Client: My target is a bacterial class II ribonucleotide reductase, possibly a single domain of it: MQVLVLYSRQGCCLCEGLEQRLIALNLAGLGITLQVIDIDGQDVSPELKARYDLEVPVLVAQGRELPRVSPRLSSEGLFNWLHKVLVDSGLM

The starting design is this antibody Fv: VH: QVQLVQSGAEVKKPGASVKVSCKASGYTFTVYAINWVRQAPRQGLEWMGMILPNSGSTRYAQKFKDRVTMTRDTSTSTVYMELSSLRSEDTAVYYCARLPGYFYDDDDFPYWGQGTLVTVSS VL: DIVMTQTPLSLSVTPGQPASISCRSSESLDYPGYPPGLYWYLHKPGQPPQLLIYLVSNRASGVPDRFSGSGSGTDFTLKISRVEAEDVGVYYCMQMRFAPYTFGGGTKVEIK

Here is the predicted structure of the unmutated complex.
């Protein structure tokens, strides 16, 4: 199982919306588990926080930042987009 | 059909508390934040806060953070907003709402409760 | 909290004439890769607020094309190309880029 990392922040409307939509998907069918990292958390380095401070949400797989997700996607569209991105990146 | 149905009007004295309910139906309750917005007479709209029903996590406007508590009951698909230490300036119509965020397919339409008038008078 | 400042506070408009409402935020609402989180509502007494424009420039379902929104950074505008009697009410901008979310102070539009 690969880990899909979502860098996020509490009170970020897009971050919270994306997290909820990802949780509703069949990620196991893609061989994925979701990990959410709060960039304001105590264990997050200043460098990581500075990198994503105005950029969250950011999806990362195997250390590679994925393209920005379109907020216009349906749930099926989000699933298909995620599958395509992982294939195109050589991660599946 | 998405519906948000609020509890009825309330009359309170200064110093009391009020708890307004908002029952959701027609969608998966745990997927969308519920926001609380109020309008006092001759005043503008104020965002009070929101709750994420899945986790119960809340975010409050600074103005209300010391007096407001938002909770939910997932078994009844109901959100509650409690405002304590009421003052006359808290007289307002209080709305619960599922507001559009950044994900805007056809299913992310805004839905408002009918509003609850809370009157604070001595 | 981000302060949203609307101008003018009120408009008195001859039917069929244009109207323009400005909204300025105390911080940039720009969002890399996404539209700014800026929304326009119309509020009439006795009704819940009605969404007009979401994410700067997108009309909500059922909103006539005489309404348009634009802007970026800290400066945003709602335009009504030809004001009609049904457009009377108080217009609010709202930001949802950064919690706590905030409304502008409102702009009252009335027919003269």
């Amino acid at each position: 199982m690969q880990v899909l990392v979502l860098y996020s922040r509490q009170g970020c409307c897009l971050c919270e919306g994306l997290e909820q939509r990802l949780i509703a998907l069949n990620l196991a069918g893609l061989g994925i588990t979701l990990q959410v990292i709060d960039i304001d958390g105590q264990d997050v380095s200043p460098e990581l926080k500075a990198r994503y401070d105005l950029e969250v949400p950011v999806l990362v797989a195997q250390g590679r930042e994925l393209p920005r997700v379109s907020p216009r996607l349906s749930s099926e569209g989000l699933f298909n987009w995620l599958h395509k991105v992982l294939v195109d990146s050589g991660l599946m | 059909q998405v519906q948000l149905v609020q509890s009825g009007a309330e009359v309170k004295k200064p110093g009391a508390s009020v708890k307004v309910s908002c029952k959701a139906s027609g969608y998966t309750f745990t997927v969308y934040a519920i926001n609380w917005v109020r309008q006092a007479p001759r005043q503008g709209l104020e965002w009070m806060g929101m709750i994420l029903p899945n986790s119960g996590s809340t975010r409050y406007a600074q103005k209300f953070k010391d007096r407001v508590t938002m909770t939910r009951d997932t078994s009844t698909s109901t959100v509650y907003m409690e405002l304590s230490s009421l003052r006359s300036e808290d007289t307002a119509v209080y709305y619960c709402a599922r507001l559009p965020g950044y994900f805007y397919d056809d299913d992310d339409f805004p839905y408002w409760g009918q509003g609850t008038l809370v009157t604070v008078s001595s | 909290d981000i302060v949203m400042t609307q101008t003018p506070l009120s408009l008195s408009v001859t039917p069929g004439q244009p109207a323009s409402i400005s909204c300025r935020s105390s911080e940039s609402l720009d969002y890399p890769g996404y539209p700014p989180g800026l929304y326009w509502y119309l509020h009439k007494p006795g009704q819940p607020p009605q969404l007009l424009i979401y994410l700067v420039s997108n009309r909500a379902s059922g909103v006539p094309d005489r309404f348009s929104g634009s802007g970026s950074g800290t400066d945003f505008t709602l335009k009504i190309s030809r004001v009609e009697a049904e457009d009377v009410g108080v217009y609010y901008c709202m930001q949802m880029r950064f919690a706590p979310y905030t409304f502008g102070g409102g702009t009252k539009v009335e027919i003269k």

How does it sit on the target?

Consultant: The structures and binding effects here are all computed, not measured. Numbering is sequential along each chain, and residues without a VH or VL label are the target's.

VH Phe103 lies against helical residues Leu14, Gly17, Leu18 and Arg21, and against Pro71 in a loop. Beside it, VH Tyr102 covers Cys13 and Leu14, VH Tyr104 forms a backbone hydrogen bond with Pro71, and VH Asp105 pairs with Arg21. VL Tyr31 and VL Tyr34 also meet Leu14, while the third VL loop touches Gly11 and Cys13.

Client: What happens with VH Tyr102 to Phe and VL Pro32 to Gly?

Consultant: Predicted binding is reduced. The ring over Cys13 and Leu14 loses its hydroxyl, and a rigid proline whose backbone bonds to Arg68 becomes flexible. No reliable bound arrangement emerges, and either substitution could be responsible.

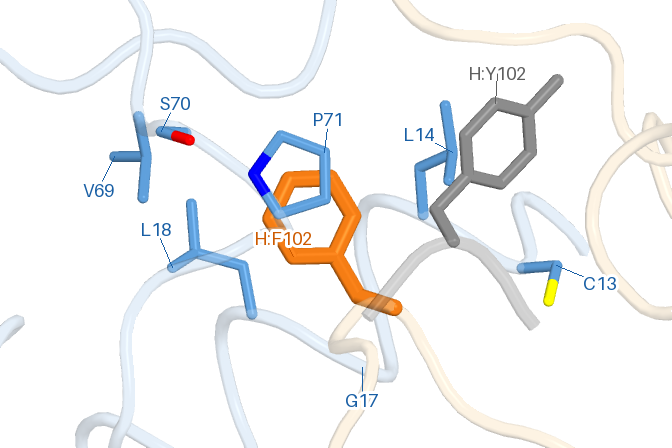
VH Tyr102 to Phe near Cys13, Leu14 and Pro71, with the old side chain gray, the new one orange and target residues blue. Throughout, dashed lines are the polar contacts of just the one model drawn; the text follows the consensus of the predictions, so the two can differ.

Client: And VH Tyr102 to Glu with VL Tyr31 to Arg?

Consultant: This pair is predicted to impair binding severely. Both tyrosines touch Leu14, and VL Tyr31 also bonds to the Val56 backbone. The new contacts are uncertain, but burying charges around a leucine is probably costly.

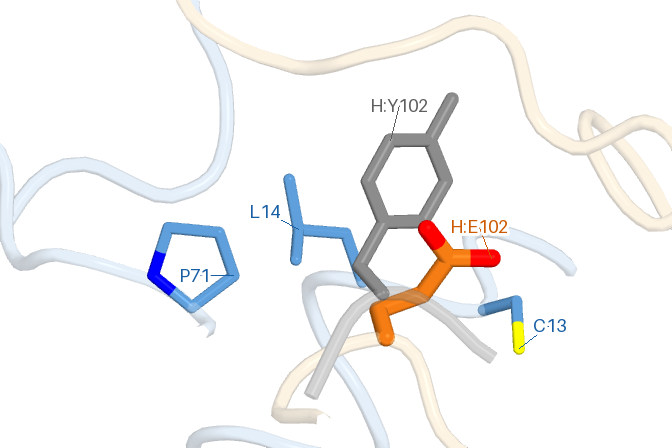
VH Tyr102 to Glu beside the target's Cys13, Leu14 and Pro71.

Client: What about VL Pro32 to Ser alone?

Consultant: Predicted binding is greatly reduced, and the Fv cannot be placed with confidence. Serine could in principle keep the backbone bond to Arg68, so I infer that proline's rigidity helps position the neighboring VL Tyr31 and VL Tyr34.

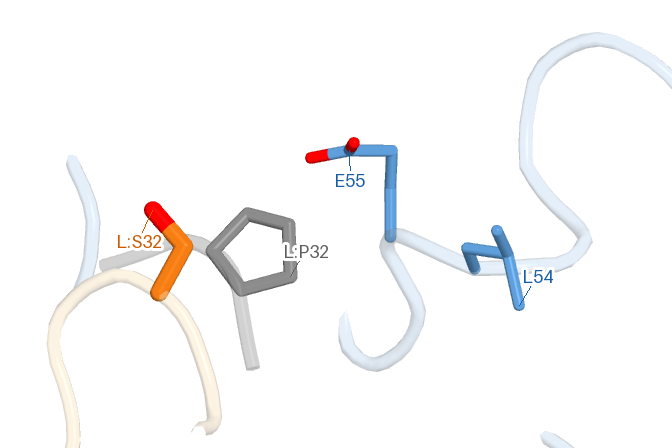
VL Pro32 to Ser, with the target's Leu54 and Glu55.

Client: Suppose VH Val31 to Gly accompanies VL Pro32 to Ser?

Consultant: Again predicted binding is sharply reduced, with no dependable structure. VH Val31 only grazes Gln20, and removing its side chain does not offset the serine, which may account for the loss by itself.

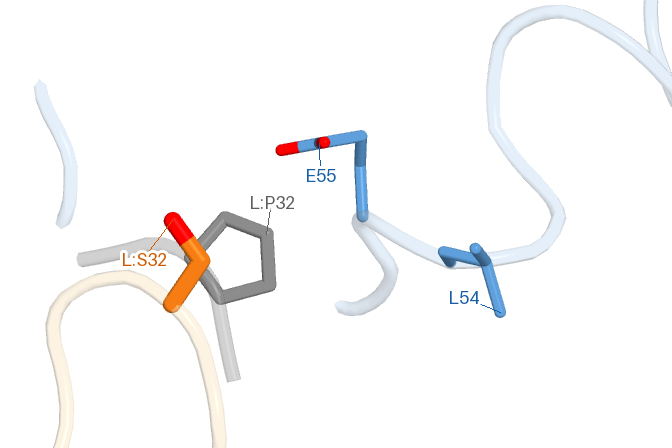
VL Pro32 to Ser in the paired variant, near the target's Leu54 and Glu55.

Client: How does VH Phe103 to Tyr fare?

Consultant: It is predicted to impair binding greatly. The phenyl ring occupies a largely nonpolar patch between the helix and Pro71. The variant's placement is unresolved, but an added hydroxyl probably sheds water there without enough compensation.

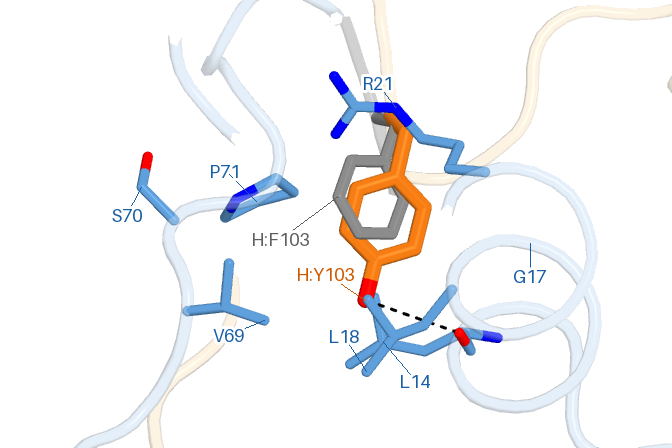
VH Phe103 to Tyr among the target's Leu14, Gly17, Leu18, Arg21 and Pro71.

Client: And VH Tyr102 to Arg?

Consultant: Predicted binding is far weaker, so the start remains the working design. There is no trustworthy complex to inspect, though a flexible, charged side chain seems a poor replacement for a flat ring against Cys13 and Leu14.

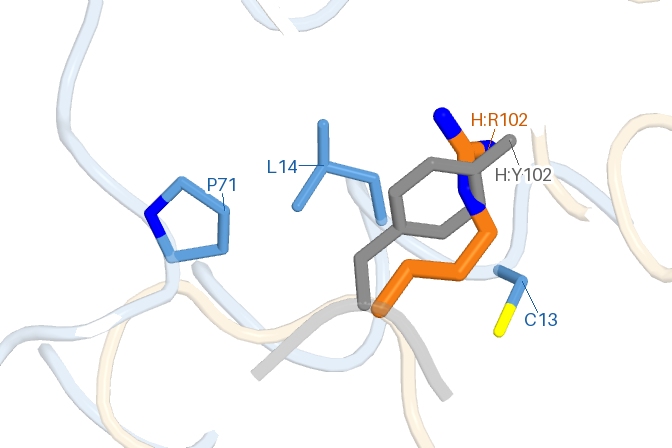
VH Tyr102 to Arg, overlaid on the earlier design's pose beside the target's Cys13, Leu14 and Pro71.

Client: What does VH Asp105 to Asn do?

Consultant: It is predicted to improve binding, and this variant becomes the working design. The position gives up its salt bridge to Arg21; the neutral amide instead rests against Arg72 and hydrogen-bonds to the Leu73 backbone. Meanwhile VH Asp108 pairs with Arg21. The benefit plausibly comes from gripping the loop while the arginine still has a charged partner.

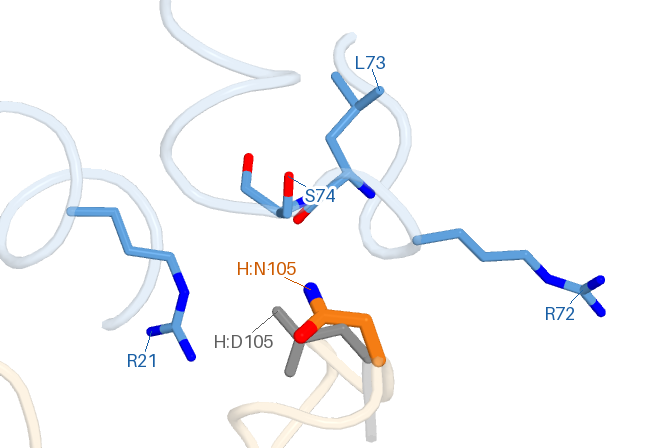
VH Asp105 to Asn, with the target's Arg21, Arg72, Leu73 and Ser74.

Client: From there, VL Tyr31 to Leu with VL Phe98 to Met?

Consultant: Predicted binding is improved, and both carry forward. VL Leu31 keeps the Leu14 contact but cannot make the hydrogen bond to Val56. Where VL Phe98 only brushes Gly11, the flexible methionine lies along Arg9, Gly11 and Cys12. Elsewhere, VL Met96 gains contact with Cys13 and VH Tyr104 loses it with Arg72. Closer packing may outweigh the lost bond, but neither substitution is isolated.

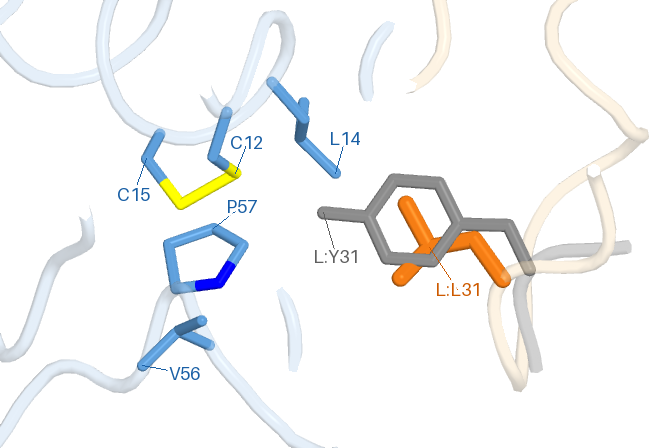
VL Tyr31 to Leu near the target's Leu14, Val56 and Pro57.

Client: What of VH Arg59 to Lys with VL Tyr34 to Phe?

Consultant: Together they are predicted to impair binding heavily. In the working design, VH Arg59 forms a salt bridge with Glu16, while VL Tyr34 touches Leu14, Arg68 and Pro71 and bonds to the Val69 backbone. Phenylalanine lacks the hydroxyl, and lysine offers its charge with different geometry. Either could matter, as the new arrangement is uncertain.

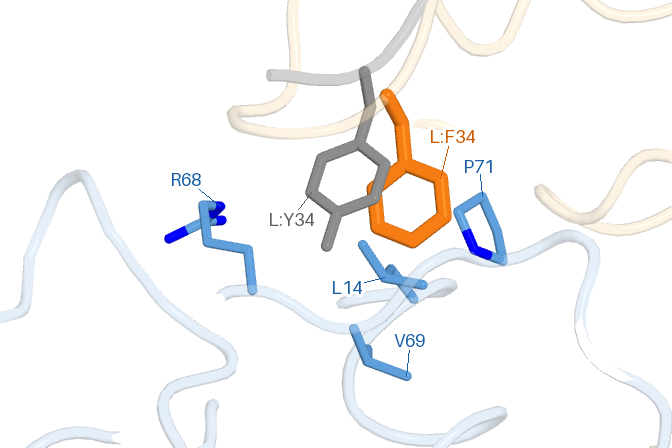
VL Tyr34 to Phe, superimposed on the earlier design's pose with the target's Leu14, Arg68, Val69 and Pro71.

Client: And VH Tyr102 to Ala with VL Arg97 to Lys?

Consultant: Predicted binding is much reduced, without a convincing fit. Alanine removes the ring covering Cys13 and Leu14, whereas VL Arg97 only skims Gly11 through Cys13. I suspect the missing ring, though the pair cannot establish that.

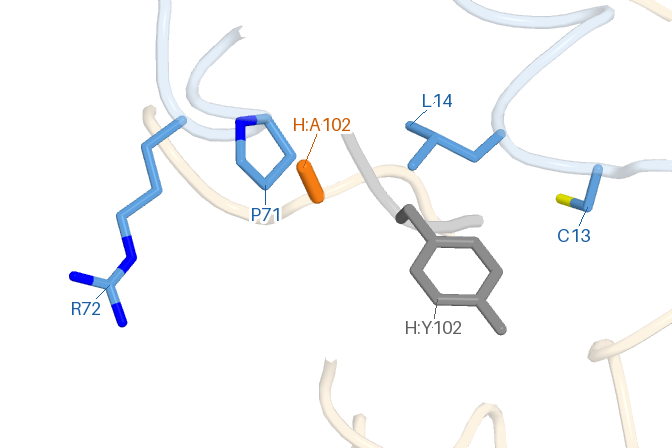
VH Tyr102 to Ala, laid onto the earlier design's pose near the target's Cys13, Leu14 and Pro71.

Client: How about VH Tyr102 to Ser plus VH Phe103 to Tyr?

Consultant: That is predicted to impair binding badly. Its contacts cannot be read reliably, but it presumably combines lost coverage of Cys13 and Leu14 with the hydroxyl already disfavored at VH position 103.

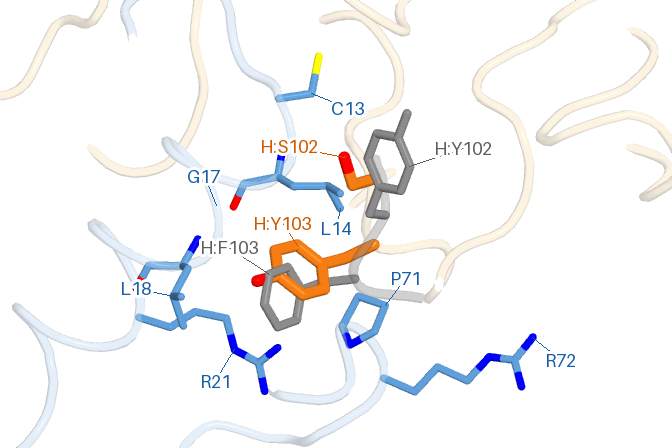
VH Tyr102 to Ser and VH Phe103 to Tyr, with the target's Cys13, Leu14, Leu18 and Pro71.

Client: What follows from VH Gly101 to Tyr and VH Asp107 to Ser?

Consultant: Predicted binding is strongly reduced. The glycine hardly reaches Cys13, while tyrosine presses against Cys13, Glu16 and Gly17. The serine loses aspartate's faint touch on Ser74. Other VH contacts appear at Gln20, Ile23 and Ala24, and VH Leu52 leaves Glu16. These contacts don't explain so large a loss; the loop may need glycine's conformational freedom.

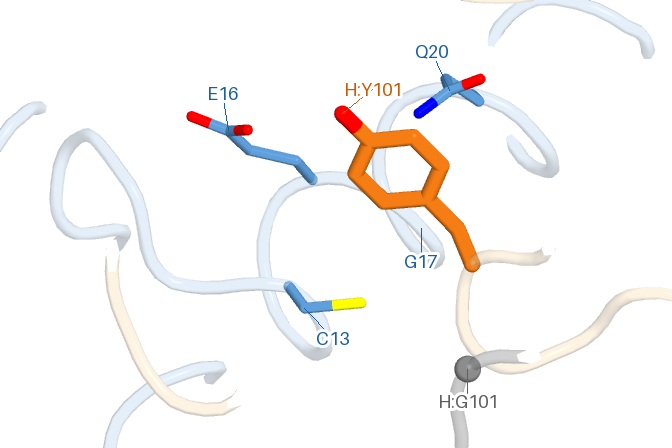
VH Gly101 to Tyr beside the target's Cys13, Glu16, Gly17 and Gln20.

Client: And VH Leu52 to Gln with VL Tyr101 to Lys?

Consultant: Here predicted binding is greatly reduced. VH Leu52 rests on Glu16 and Gln20, but glutamine scarcely reaches Gln20. The lysine still touches Cys13, as the tyrosine does, yet VH Tyr102 loses Cys13 and VL Met98 loses Arg9. The more polar pair seems to loosen the surrounding packing.

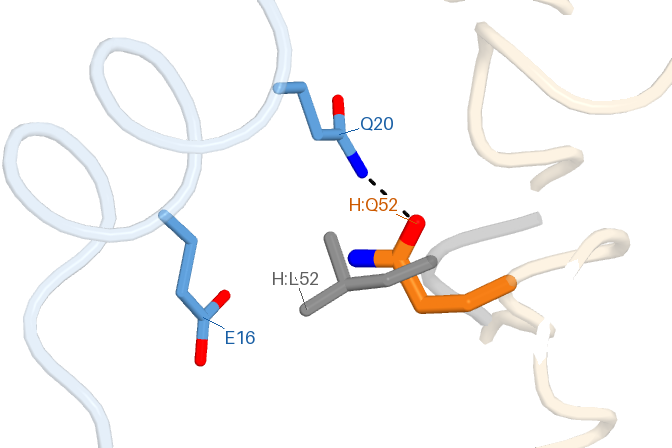
VH Leu52 to Gln, with the target's Glu16 and Gln20.

Client: What about VL Leu31 to Gln and VL Arg97 to Trp?

Consultant: They are predicted to improve binding, and both join the working design. VL Gln31 keeps the Leu14 contact and restores a hydrogen bond to the Val56 backbone, which an amide can donate and leucine's side chain cannot. VL Trp97 replaces arginine's glancing contacts with a backbone-to-backbone bond to Cys13, perhaps by adjusting the loop's shape. VH Tyr104 also settles against Pro71 and Arg72. The credit belongs to the pair.

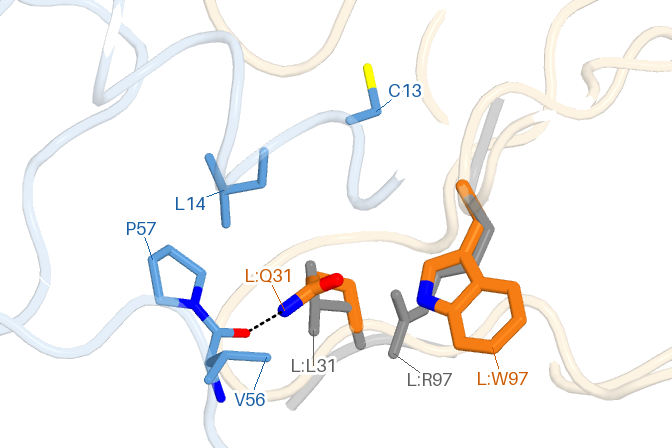
VL Leu31 to Gln and VL Arg97 to Trp near the target's Cys13, Leu14, Val56 and Pro57.

Client: And VH Phe103 to Glu with VH Asn105 to Asp?

Consultant: Predicted binding is severely reduced. Of the ring's broad contact with helix and loop, glutamate keeps only a trace at Pro71, and the aspartate lets go of Arg72 and Leu73. VH Tyr104 loses its hold on Pro71, and VH Asp108 its bridge to Arg21. Extra negative charge in an already acidic loop may compound the lost packing.

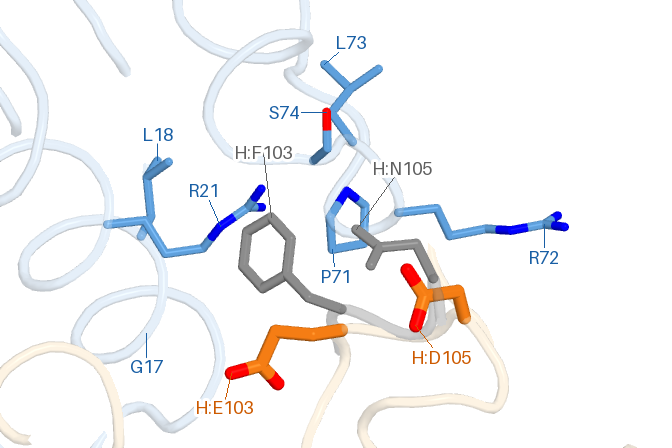
VH Phe103 to Glu and VH Asn105 to Asp, with the target's Arg21, Pro71, Arg72 and Leu73.

Client: How does VH Phe103 to Tyr fare alongside VL Met98 to Phe?

Consultant: The combination is predicted to impair binding, so neither is kept. VH Tyr103 retains most of the ring's contacts and bonds to the Leu14 backbone, but loses Val69. VL Phe98 touches the same residues as methionine. The contacts explain little, though the new bond may not repay burying a hydroxyl.

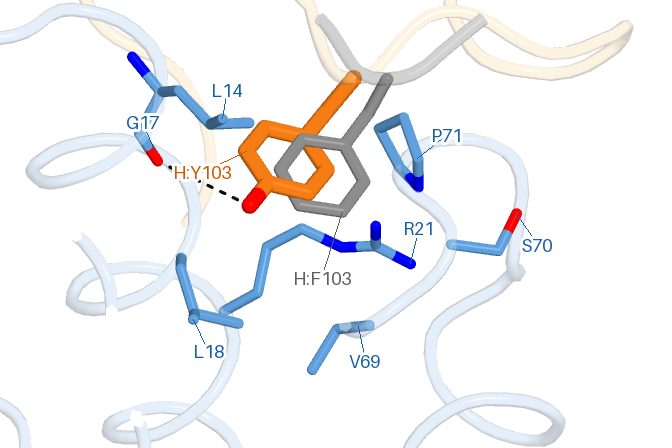
VH Phe103 to Tyr amid the target's Leu14, Leu18, Arg21, Val69 and Pro71.

Client: Which design ranks highest overall?

Consultant: The one carrying VH Asn105, VL Gln31, VL Trp97 and VL Met98. Its interface is modelled confidently, and predicted binding is greatly improved over the start. Its sequence is: VH: QVQLVQSGAEVKKPGASVKVSCKASGYTFTVYAINWVRQAPRQGLEWMGMILPNSGSTRYAQKFKDRVTMTRDTSTSTVYMELSSLRSEDTAVYYCARLPGYFYNDDDFPYWGQGTLVTVSS VL: DIVMTQTPLSLSVTPGQPASISCRSSESLDQPGYPPGLYWYLHKPGQPPQLLIYLVSNRASGVPDRFSGSGSGTDFTLKISRVEAEDVGVYYCMQMWMAPYTFGGGTKVEIK

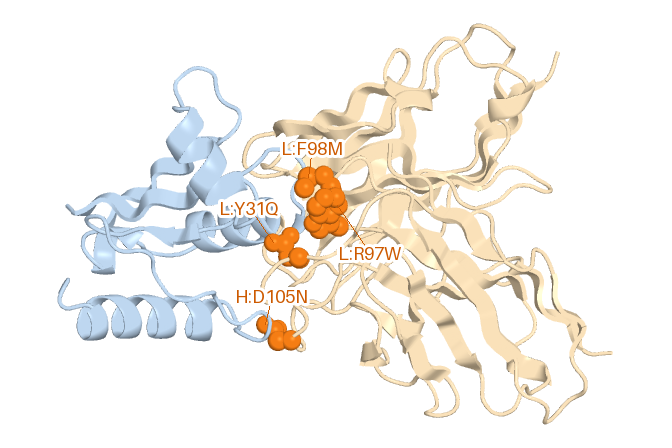
The whole final complex, with the target pale blue, the binder pale orange and side chains that differ from the start as orange spheres.

Client: So what does this target want from a binder?

Consultant: The predictions favor aromatic cover over Cys13, Leu14 and Pro71, supplied by VH Tyr102, VH Phe103 and VL Tyr34. Around it, they favor hydrogen bonds to the target's backbone: from neutral amides at VH 105 and VL 31, from VL Tyr34, and from the main chain of VH Tyr104, VL Trp97 and VL Ala99. VH Asp108 and VH Arg59 provide opposite charges for Arg21 and Glu16, VH Leu52 and VL Met98 add nonpolar packing, and VL Pro32 probably holds its loop in shape.

They disfavor charged or small residues at VH 102, a hydroxyl or acid at VH 103, and replacing VL Pro32. Bulk at VH 101 and more polar residues at VH 52 and VL 101 also look risky, although any preference drawn only from paired substitutions remains tentative.